# Shaping a nanobody against a putative quinol monooxygenase

The nanobody studied here covers a surface made mostly of helices and loops on a putative quinol monooxygenase from Dokdonia. Aromatic and aliphatic side chains lie there among polar and charged ones, and the binder meets them with all three of its recognition loops, CDR1, CDR2 and CDR3.

Target sequence: MISVTAIWTIRKGKESEAISALKILASKVEALEPDTLLYIPQSINTKGYSNPTPNPNDILFVEMYKDQAAFDFHLYGPNGEKDPSGSFVDFVNEYGHLFEWDDTTNMPKMIVTALSAFTGFVREGMTFHCKP

Starting nanobody: QVQLVESGGGSVQAGGSLRLSCAASGYRYLVTAMAWFRQAPGKGDERVAVIYIPRREINYADSVKGRFTISQDNAKNTVYLQMNSLKPEDTALYYCASERSAPFGPPETNWGQGTQVTVSS

Backbone model:
């Protein structure tokens, strides 16, 4: 099992369009990636407790993949790195201009942390309620 | 094999126009930038135009700004350079480059062989 957190930053003035694009992304991941076990893009709760104060245009993704093959599938699609397609590539191609960009990698600016869960639980029968 | 194929070069009189094409083939990585460079006789290489494809940004060298236009075919990894109001000093070998990026790998740059543009007085 592979856990990942990612932070992307929405460009000033693109907030509404970026949120709409992220909803489409989450729906595609749910539909097309059965081994992506958890995928939650989240905006900053400006009325919530934060320390230090975050950039209000940050989007934090909380992600969990069955294994490395599931993560690679998310990044590159069914044909792998040599012929990339799928949810991540399509999102960058169509919507990457809505986010702050990293000039050195020529990709959207992102802070990605790969994680190894050593303990924890999910309650049986939980339903995720962010969908209508 | 990754290949960049330029076309559209040739000879033209000053004030004329040419349109160059650069097509990438051989693999299907995410193409994140394509650029046109030129090398004139006795001079170093100059990047004349670059298009950052998912970023939707374009930059030109001052020497060609207002005269040259870079554009892309959205369905293909192909870019064009429309060169208007050509001057003898635009005479050069024009070649393209592509940058391909991956989420967690280093970017890869590939270069074409070039197409000659000659502008006579």
């Amino acid at each position: 099992m592979i856990s990942v957190t990612a932070i992307w930053t929405i460009r000033k003035g693109k907030e509404s369009e970026a949120i709409s694009a992220l909803k489409i992304l989450a729906s595609k991941v749910e539909a097309l990636e059965p081994d992506t076990l958890l995928y939650i893009p989240q905006s900053i709760n400006t009325k919530g407790y934060s320390n230090p104060t975050p950039n209000p245009n940050d989007i934090l993704f909380v992600e969990m993949y069955k294994d490395q093959a599931a993560f690679d599938f998310h990044l590159y699609g069914p044909n792998g790195e040599k012929d990339p397609s799928g949810s991540f590539v399509d999102f960058v191609n169509e919507y990457g201009h809505l986010f702050e960009w990293d000039d050195t990698t020529n990709m959207p600016k992102m802070i990605v942390t790969a994680l190894s869960a050593f303990t924890g639980f999910v309650r049986e029968g939980m339903t995720f309620h962010c969908k209508p | 094999q990754v290949q960049l194929v330029e076309s559209g070069g040739g000879s033209v009189q000053a004030g004329g126009s040419l349109r160059l094409s650069c097509a990438a083939s051989g693999y299907r990585y995410l193409v994140t930038a394509m650029a046109w460079f030129r090398q004139a006789p006795g001079k170093g290489d100059e990047r004349v135009a670059v298009i950052y494809i998912p970023r939707r940004e374009i930059n030109y060298a001052d020497s060609v700004k207002g005269r040259f236009t870079i554009s892309q075919d959205n369905a293909k990894n192909t870019v064009y350079l429309q060169m208007n109001s050509l001057k003898p000093e635009d005479t050069a070998l024009y070649y393209c480059a592509s940058e391909r990026s991956a989420p967690f790998g280093p970017p890869e740059t590939n270069w074409g062989q070039g197409t000659q543009v000659t502008v006579s007085s």

Residues are numbered sequentially along each chain, without an antibody numbering scheme. All structures and binding effects below are computed predictions, and none is an experimental measurement. Each step mutates the current lead, the best design so far, and is compared with it.

## CDR1 and the CDR3 tip

Step 1 introduces Y27N/Y29R/Y52G/P107I, and this binder is expected to bind less avidly than the starting design. Originally, binder Tyr29 rests against target Pro84, while the other three positions only graze the target. The variant has no reliably modelled pose. Losing the contact between the two rings may contribute, but the four mutations cannot be separated.

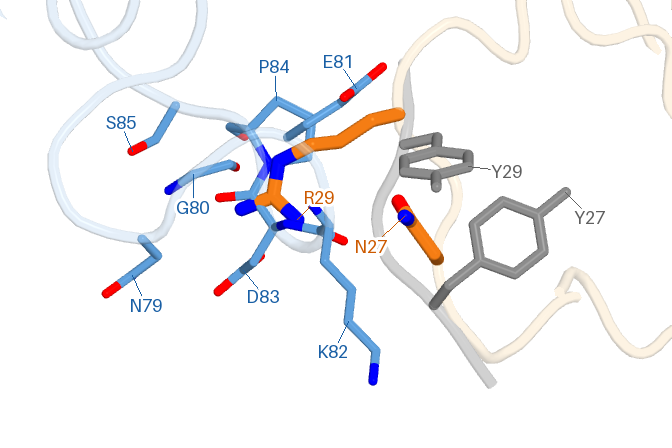
Y29R/Y27N overlaid on the earlier pose near target Lys82, Asp83 and Pro84, with old side chains gray, new ones orange and target residues blue. The close-ups each come from a single predicted structure, whose polar contacts are dashed; a bond that most other predictions lack is treated as absent in the text.

Step 2 makes F104S, and with this mutation the binder is predicted to fall far short of the current lead. In CDR3, Phe104 lies against a hydrophobic patch formed by target Phe71, Leu75 and Val112. Small, polar serine probably cannot cover that patch, and the variant finds no convincing placement.

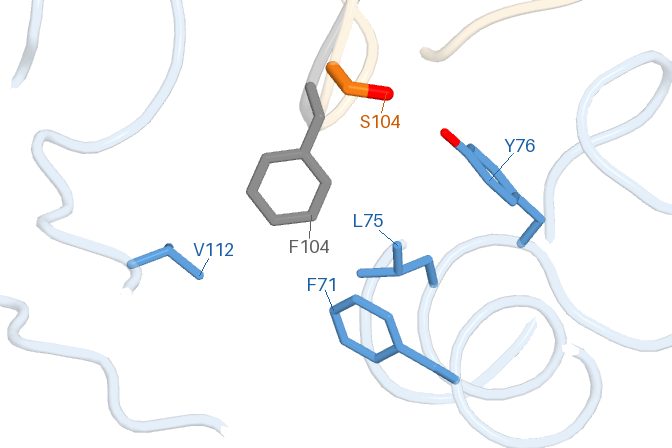
F104S beside target Phe71, Leu75, Tyr76 and Val112.

Step 3 is P103V, and the computed verdict is that it stabilizes binding. Binder Pro103 touches target Leu75, Tyr76 and Phe88, and valine keeps the last two. Elsewhere, binder Arg28 gains a backbone hydrogen bond with target Lys82, and binder Tyr52 settles against target Asn106, while binder Glu57 loses a salt bridge and Ser101 a hydrogen bond. This mixed exchange does not clearly explain the gain. P103V is carried forward.

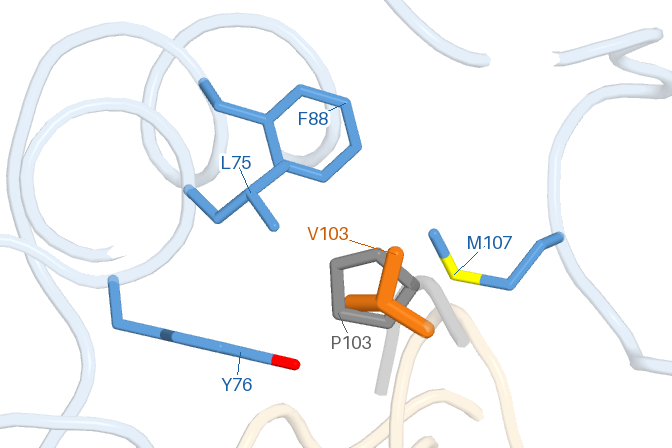
P103V among target Leu75, Tyr76, Phe88 and Met107.

## CDR2 and the surface around target Trp101

In step 4, predicted binding under R55Y is severely impaired. Binder Arg55 leans on target Trp101 and forms a salt bridge with target Asp103. The variant cannot be placed with confidence. Tyrosine could in principle lie against tryptophan, but it has no positive charge to offer the aspartate, which may explain the loss.

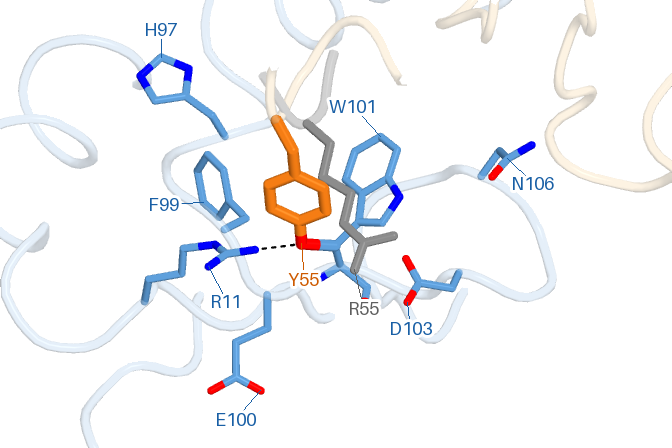
R55Y near target Arg11, Trp101 and Asp103.

With P54N, in step 5, modelled binding comes out much weaker than for the current lead. Binder Pro54 contacts target Val92 and Trp101, and its backbone hydrogen-bonds to that of target His97. No dependable pose emerges with asparagine, which may give up proline's rigidity and nonpolar surface without gaining anything in return.

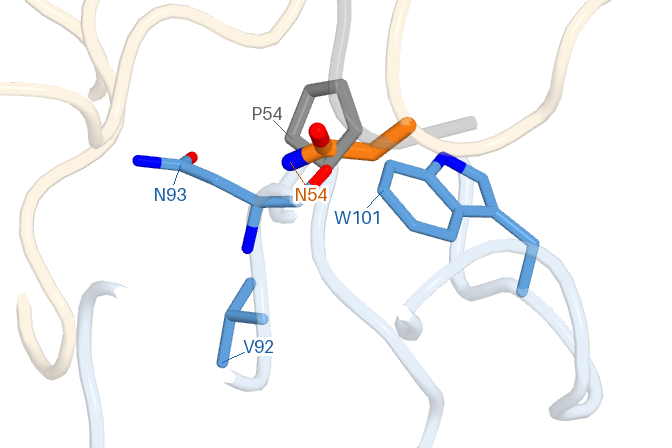
P54N beside target Val92, Asn93 and Trp101.

Step 6, L30W/R55Y/R56S/S101Y, is predicted to impair binding greatly. In the lead, binder Leu30 and Ser101 both touch target Met107, and binder Arg56 hydrogen-bonds to target His97 and the backbone of Glu94. The variant's pose is uncertain. R55Y was damaging alone and could suffice here, so little can be concluded about the other mutations.

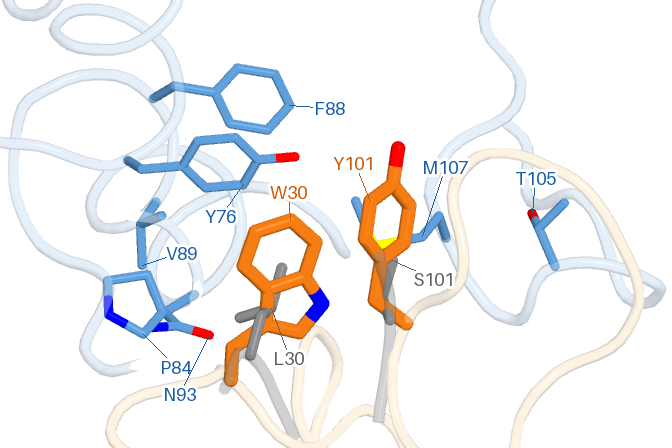
L30W/S101Y overlaid on the earlier pose near target Tyr76, Phe88, Thr105 and Met107.

Step 7 introduces P54Q, and this binder is expected to bind more avidly than the current lead. Binder Gln54 keeps proline's contacts with target Val92, Trp101 and His97, and it adds both packing and a hydrogen bond to target Asn93. Glutamine is one methylene longer than asparagine, and that extra reach plausibly lets its amide find a partner while its stem covers nonpolar surface. P54Q joins P103V in the lead.

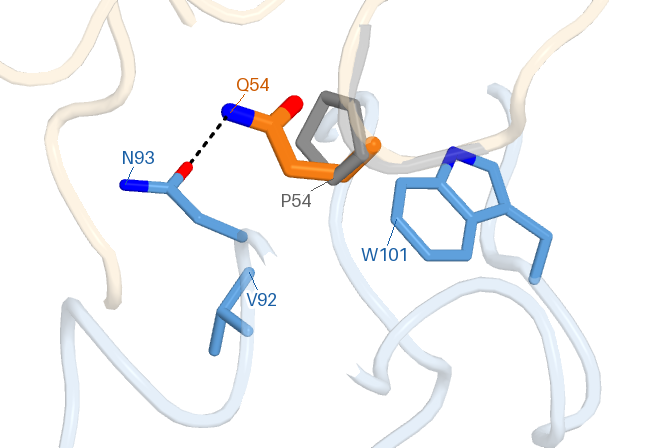
P54Q beside target Val92, Asn93 and Trp101.

## CDR3 and the flanking target loops

Step 8 makes R28T/R100N/V103P/G105R, and with these mutations the binder is predicted to outbind the current lead. Binder Gly105 scarcely reached the target, whereas Arg105 lies along target Glu81 and forms a salt bridge with it. The restored binder Pro103 contacts target Leu75, Tyr76, Phe88 and Met107, and its backbone hydrogen-bonds to Tyr76.

In CDR1, Thr28 gives up arginine's salt bridge to target Asp83 and its backbone bond to target Lys82. Binder position 100 has no lasting contact before or after. Elsewhere, binder Glu57 regains its salt bridge with target Arg11, and contacts with target Asn106 shift from binder Thr32 and Tyr52 to Ser101. The new charge pair is a plausible contributor, although no mutation is isolated. All four are carried forward.

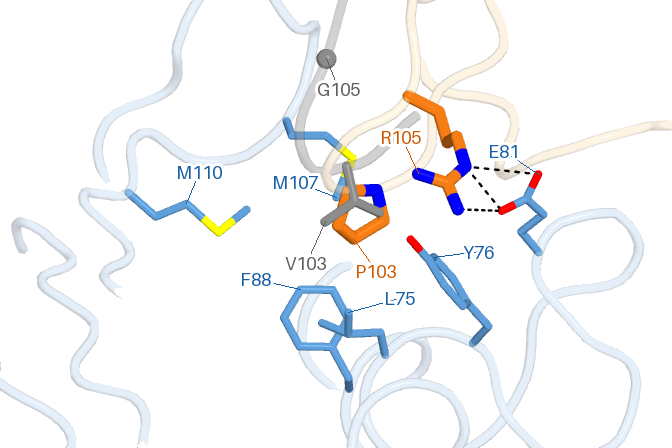
V103P/G105R near target Leu75, Tyr76, Glu81, Phe88 and Met107.

Step 9 is T32L/E99H/S101R/F104Y, and the computed verdict is that it destabilizes binding. Binder Leu32 gains contact with target Trp101, and binder Tyr104 hydrogen-bonds to target Gln68 and Asp72 but leaves Val112. Meanwhile, binder positions 99 and 101 lose their hydrogen bonds to the target's Thr105 and Asn106 loop, and binder Pro103 parts from target Phe88 and Met107. The new contacts apparently do not repay these losses.

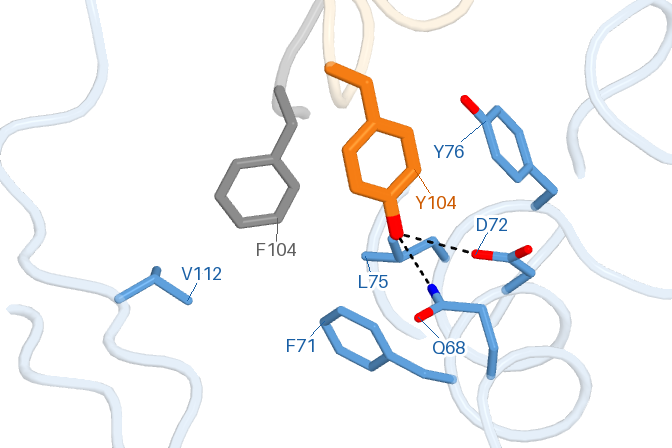
F104Y among target Gln68, Asp72, Leu75 and Val112.

## Across the CDR2 and CDR3 contacts

In step 10, predicted binding under V31L/Q54P/E99Q/R105P is sharply impaired. Binder Pro54 lacks glutamine's contacts with target Val92 and Asn93, and binder Pro105 cannot pair with target Glu81. Binder position 31 still makes no stable contact, and Gln99 holds target Asn106 as glutamate did. Positions 54 and 105 are therefore the likelier causes.

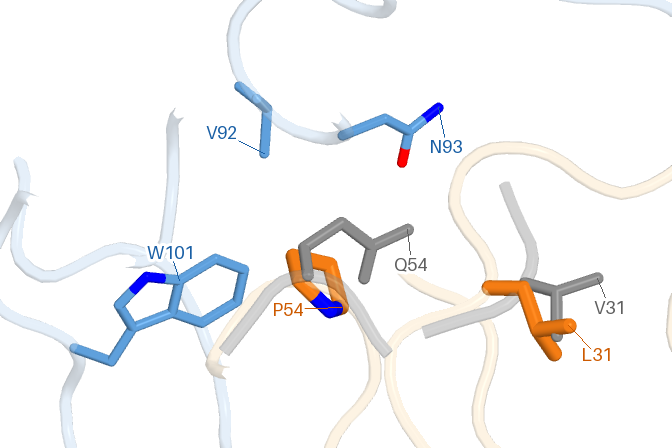
Q54P/V31L shown with target Val92, Asn93 and Trp101.

With R55S, in step 11, modelled binding comes out far weaker than for the current lead. Binder Ser55 still touches target Trp101, but the salt bridge to target Asp103 disappears. Binder Glu57 also loses its pairing with target Arg11, and binder Gln54 its packing against target Asn93. Since both a large and a small neutral replacement fare badly, arginine's charge and reach probably matter.

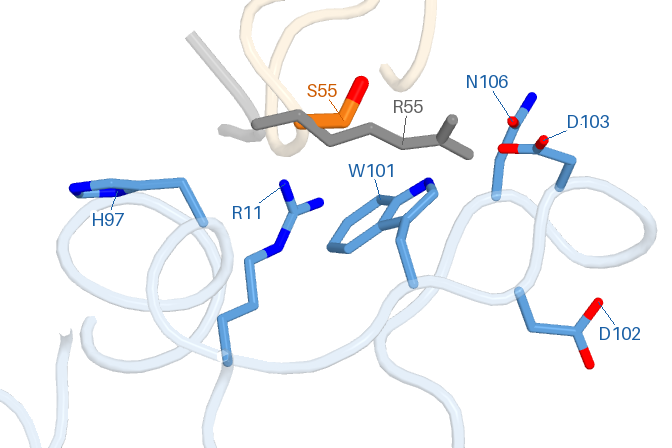
R55S near target Arg11, Trp101 and Asp103.

Step 12, T28W/R55F/S101Y/R105H, is predicted to weaken binding greatly. It removes the binder arginines that pair with target Asp103 and Glu81, and puts a bulky ring where binder Ser101 bonds to the target backbone. Binder Thr28 only brushed target Lys82. Without a trustworthy pose, the loss of both salt bridges is only a likely explanation.

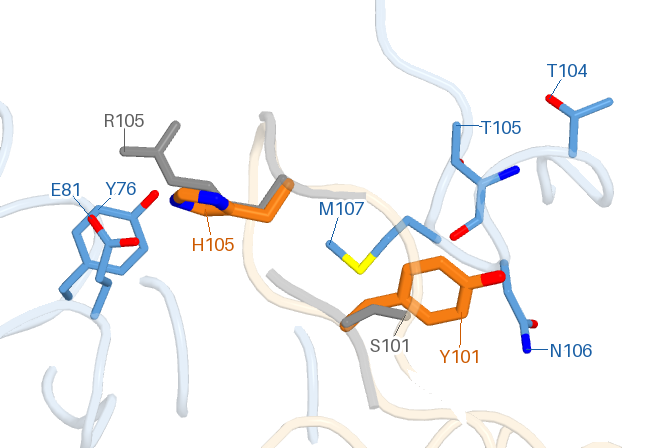
S101Y/R105H near target Glu81, Thr105, Asn106 and Met107.

Step 13 introduces Y52N/Q54P/E99Q/R105E, and this binder is expected to bind far less avidly than the current lead. Binder Asn52 gains a hydrogen bond to target Asn106, and Gln99 retains one. However, binder Pro54 again loses target Val92 and Asn93, while binder Glu105 makes no persistent contact, perhaps repelled by target Glu81. As in step 10, positions 54 and 105 change together, so their shares remain unknown.

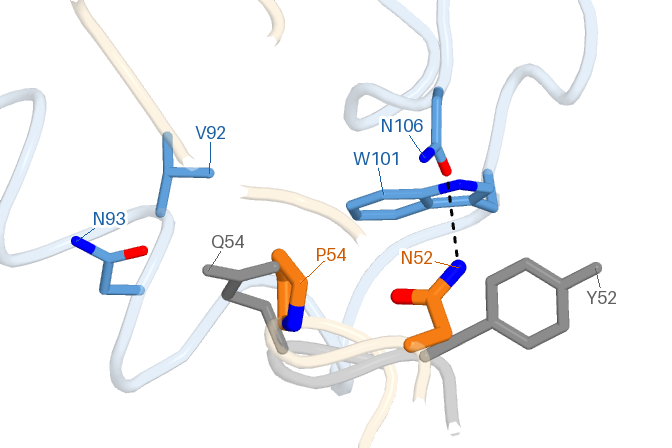
Q54P/Y52N beside target Val92, Asn93, Trp101 and Asn106.

Step 14 makes Y29K/R55Y/F104I/E108D, and with these mutations the binder is predicted to trail the current lead by a wide margin. In the lead, binder Tyr29 rests on target Glu81 and Lys82, binder Glu108 pairs with that lysine, and binder Phe104 covers target Leu75 and Val112. No clear pose is found for the variant. R55Y, which removes the partner of target Asp103, could again be enough.

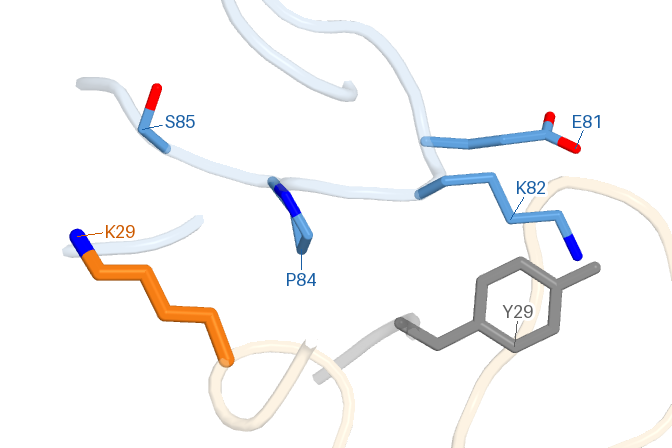
Y29K overlaid on the earlier pose near target Glu81, Lys82, Pro84 and Ser85.

Step 15 is E99Q alone, and the computed verdict is roughly neutral for binding. Like glutamate, binder Gln99 touches and hydrogen-bonds to target Asn106, suggesting that this neutral partner needs no charge opposite it. E99Q is thus unlikely to explain the losses in steps 10 and 13. The lead keeps Glu99.

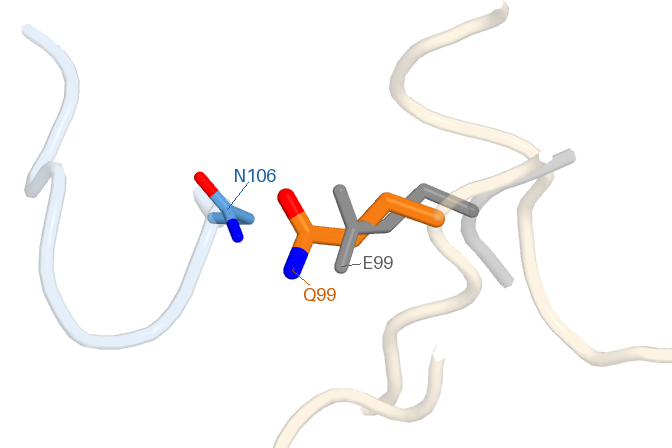
E99Q beside target Asn106.

## The interface as a whole

The best design is the one from step 8, which is predicted to bind far better than the start and has a confidently modelled interface. Its net mutations are R28T/P54Q/R100N/G105R, since position 103 has returned to proline.

Final nanobody: QVQLVESGGGSVQAGGSLRLSCAASGYTYLVTAMAWFRQAPGKGDERVAVIYIQRREINYADSVKGRFTISQDNAKNTVYLQMNSLKPEDTALYYCASENSAPFRPPETNWGQGTQVTVSS

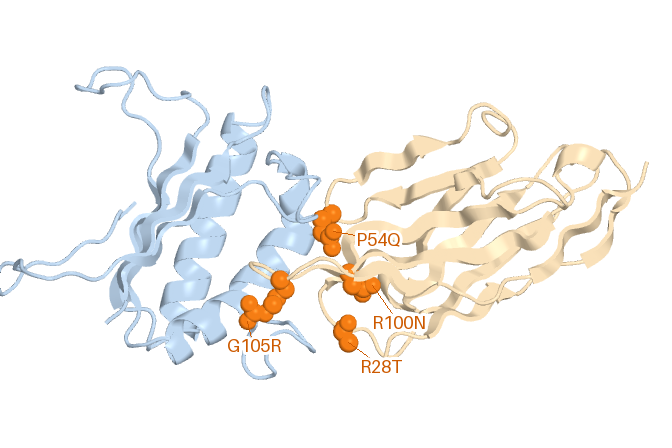
The final complex, with the target pale blue, the binder pale orange and the side chains changed by R28T/P54Q/R100N/G105R as orange spheres.

In CDR2, the predictions favor a long, positive side chain at position 55, where arginine spans target Trp101 and Asp103, and glutamine at 54 to reach target Asn93. In CDR3, they favor phenylalanine at 104 against target Leu75 and Val112. Single mutations support each of these choices. Binder position 103 suits a compact nonpolar residue, valine or proline depending on context, and position 99 accepts glutamate or glutamine. Evidence from combined mutations also points to binder Arg105 opposite target Glu81, and to a small hydrogen-bonding serine at binder position 101.

The predictions disfavor neutral replacements for binder Arg55, the shorter amide at 54 and a small polar residue at 104. Less certainly, they also argue against adding bulk at 101 or removing the positive charge at 105.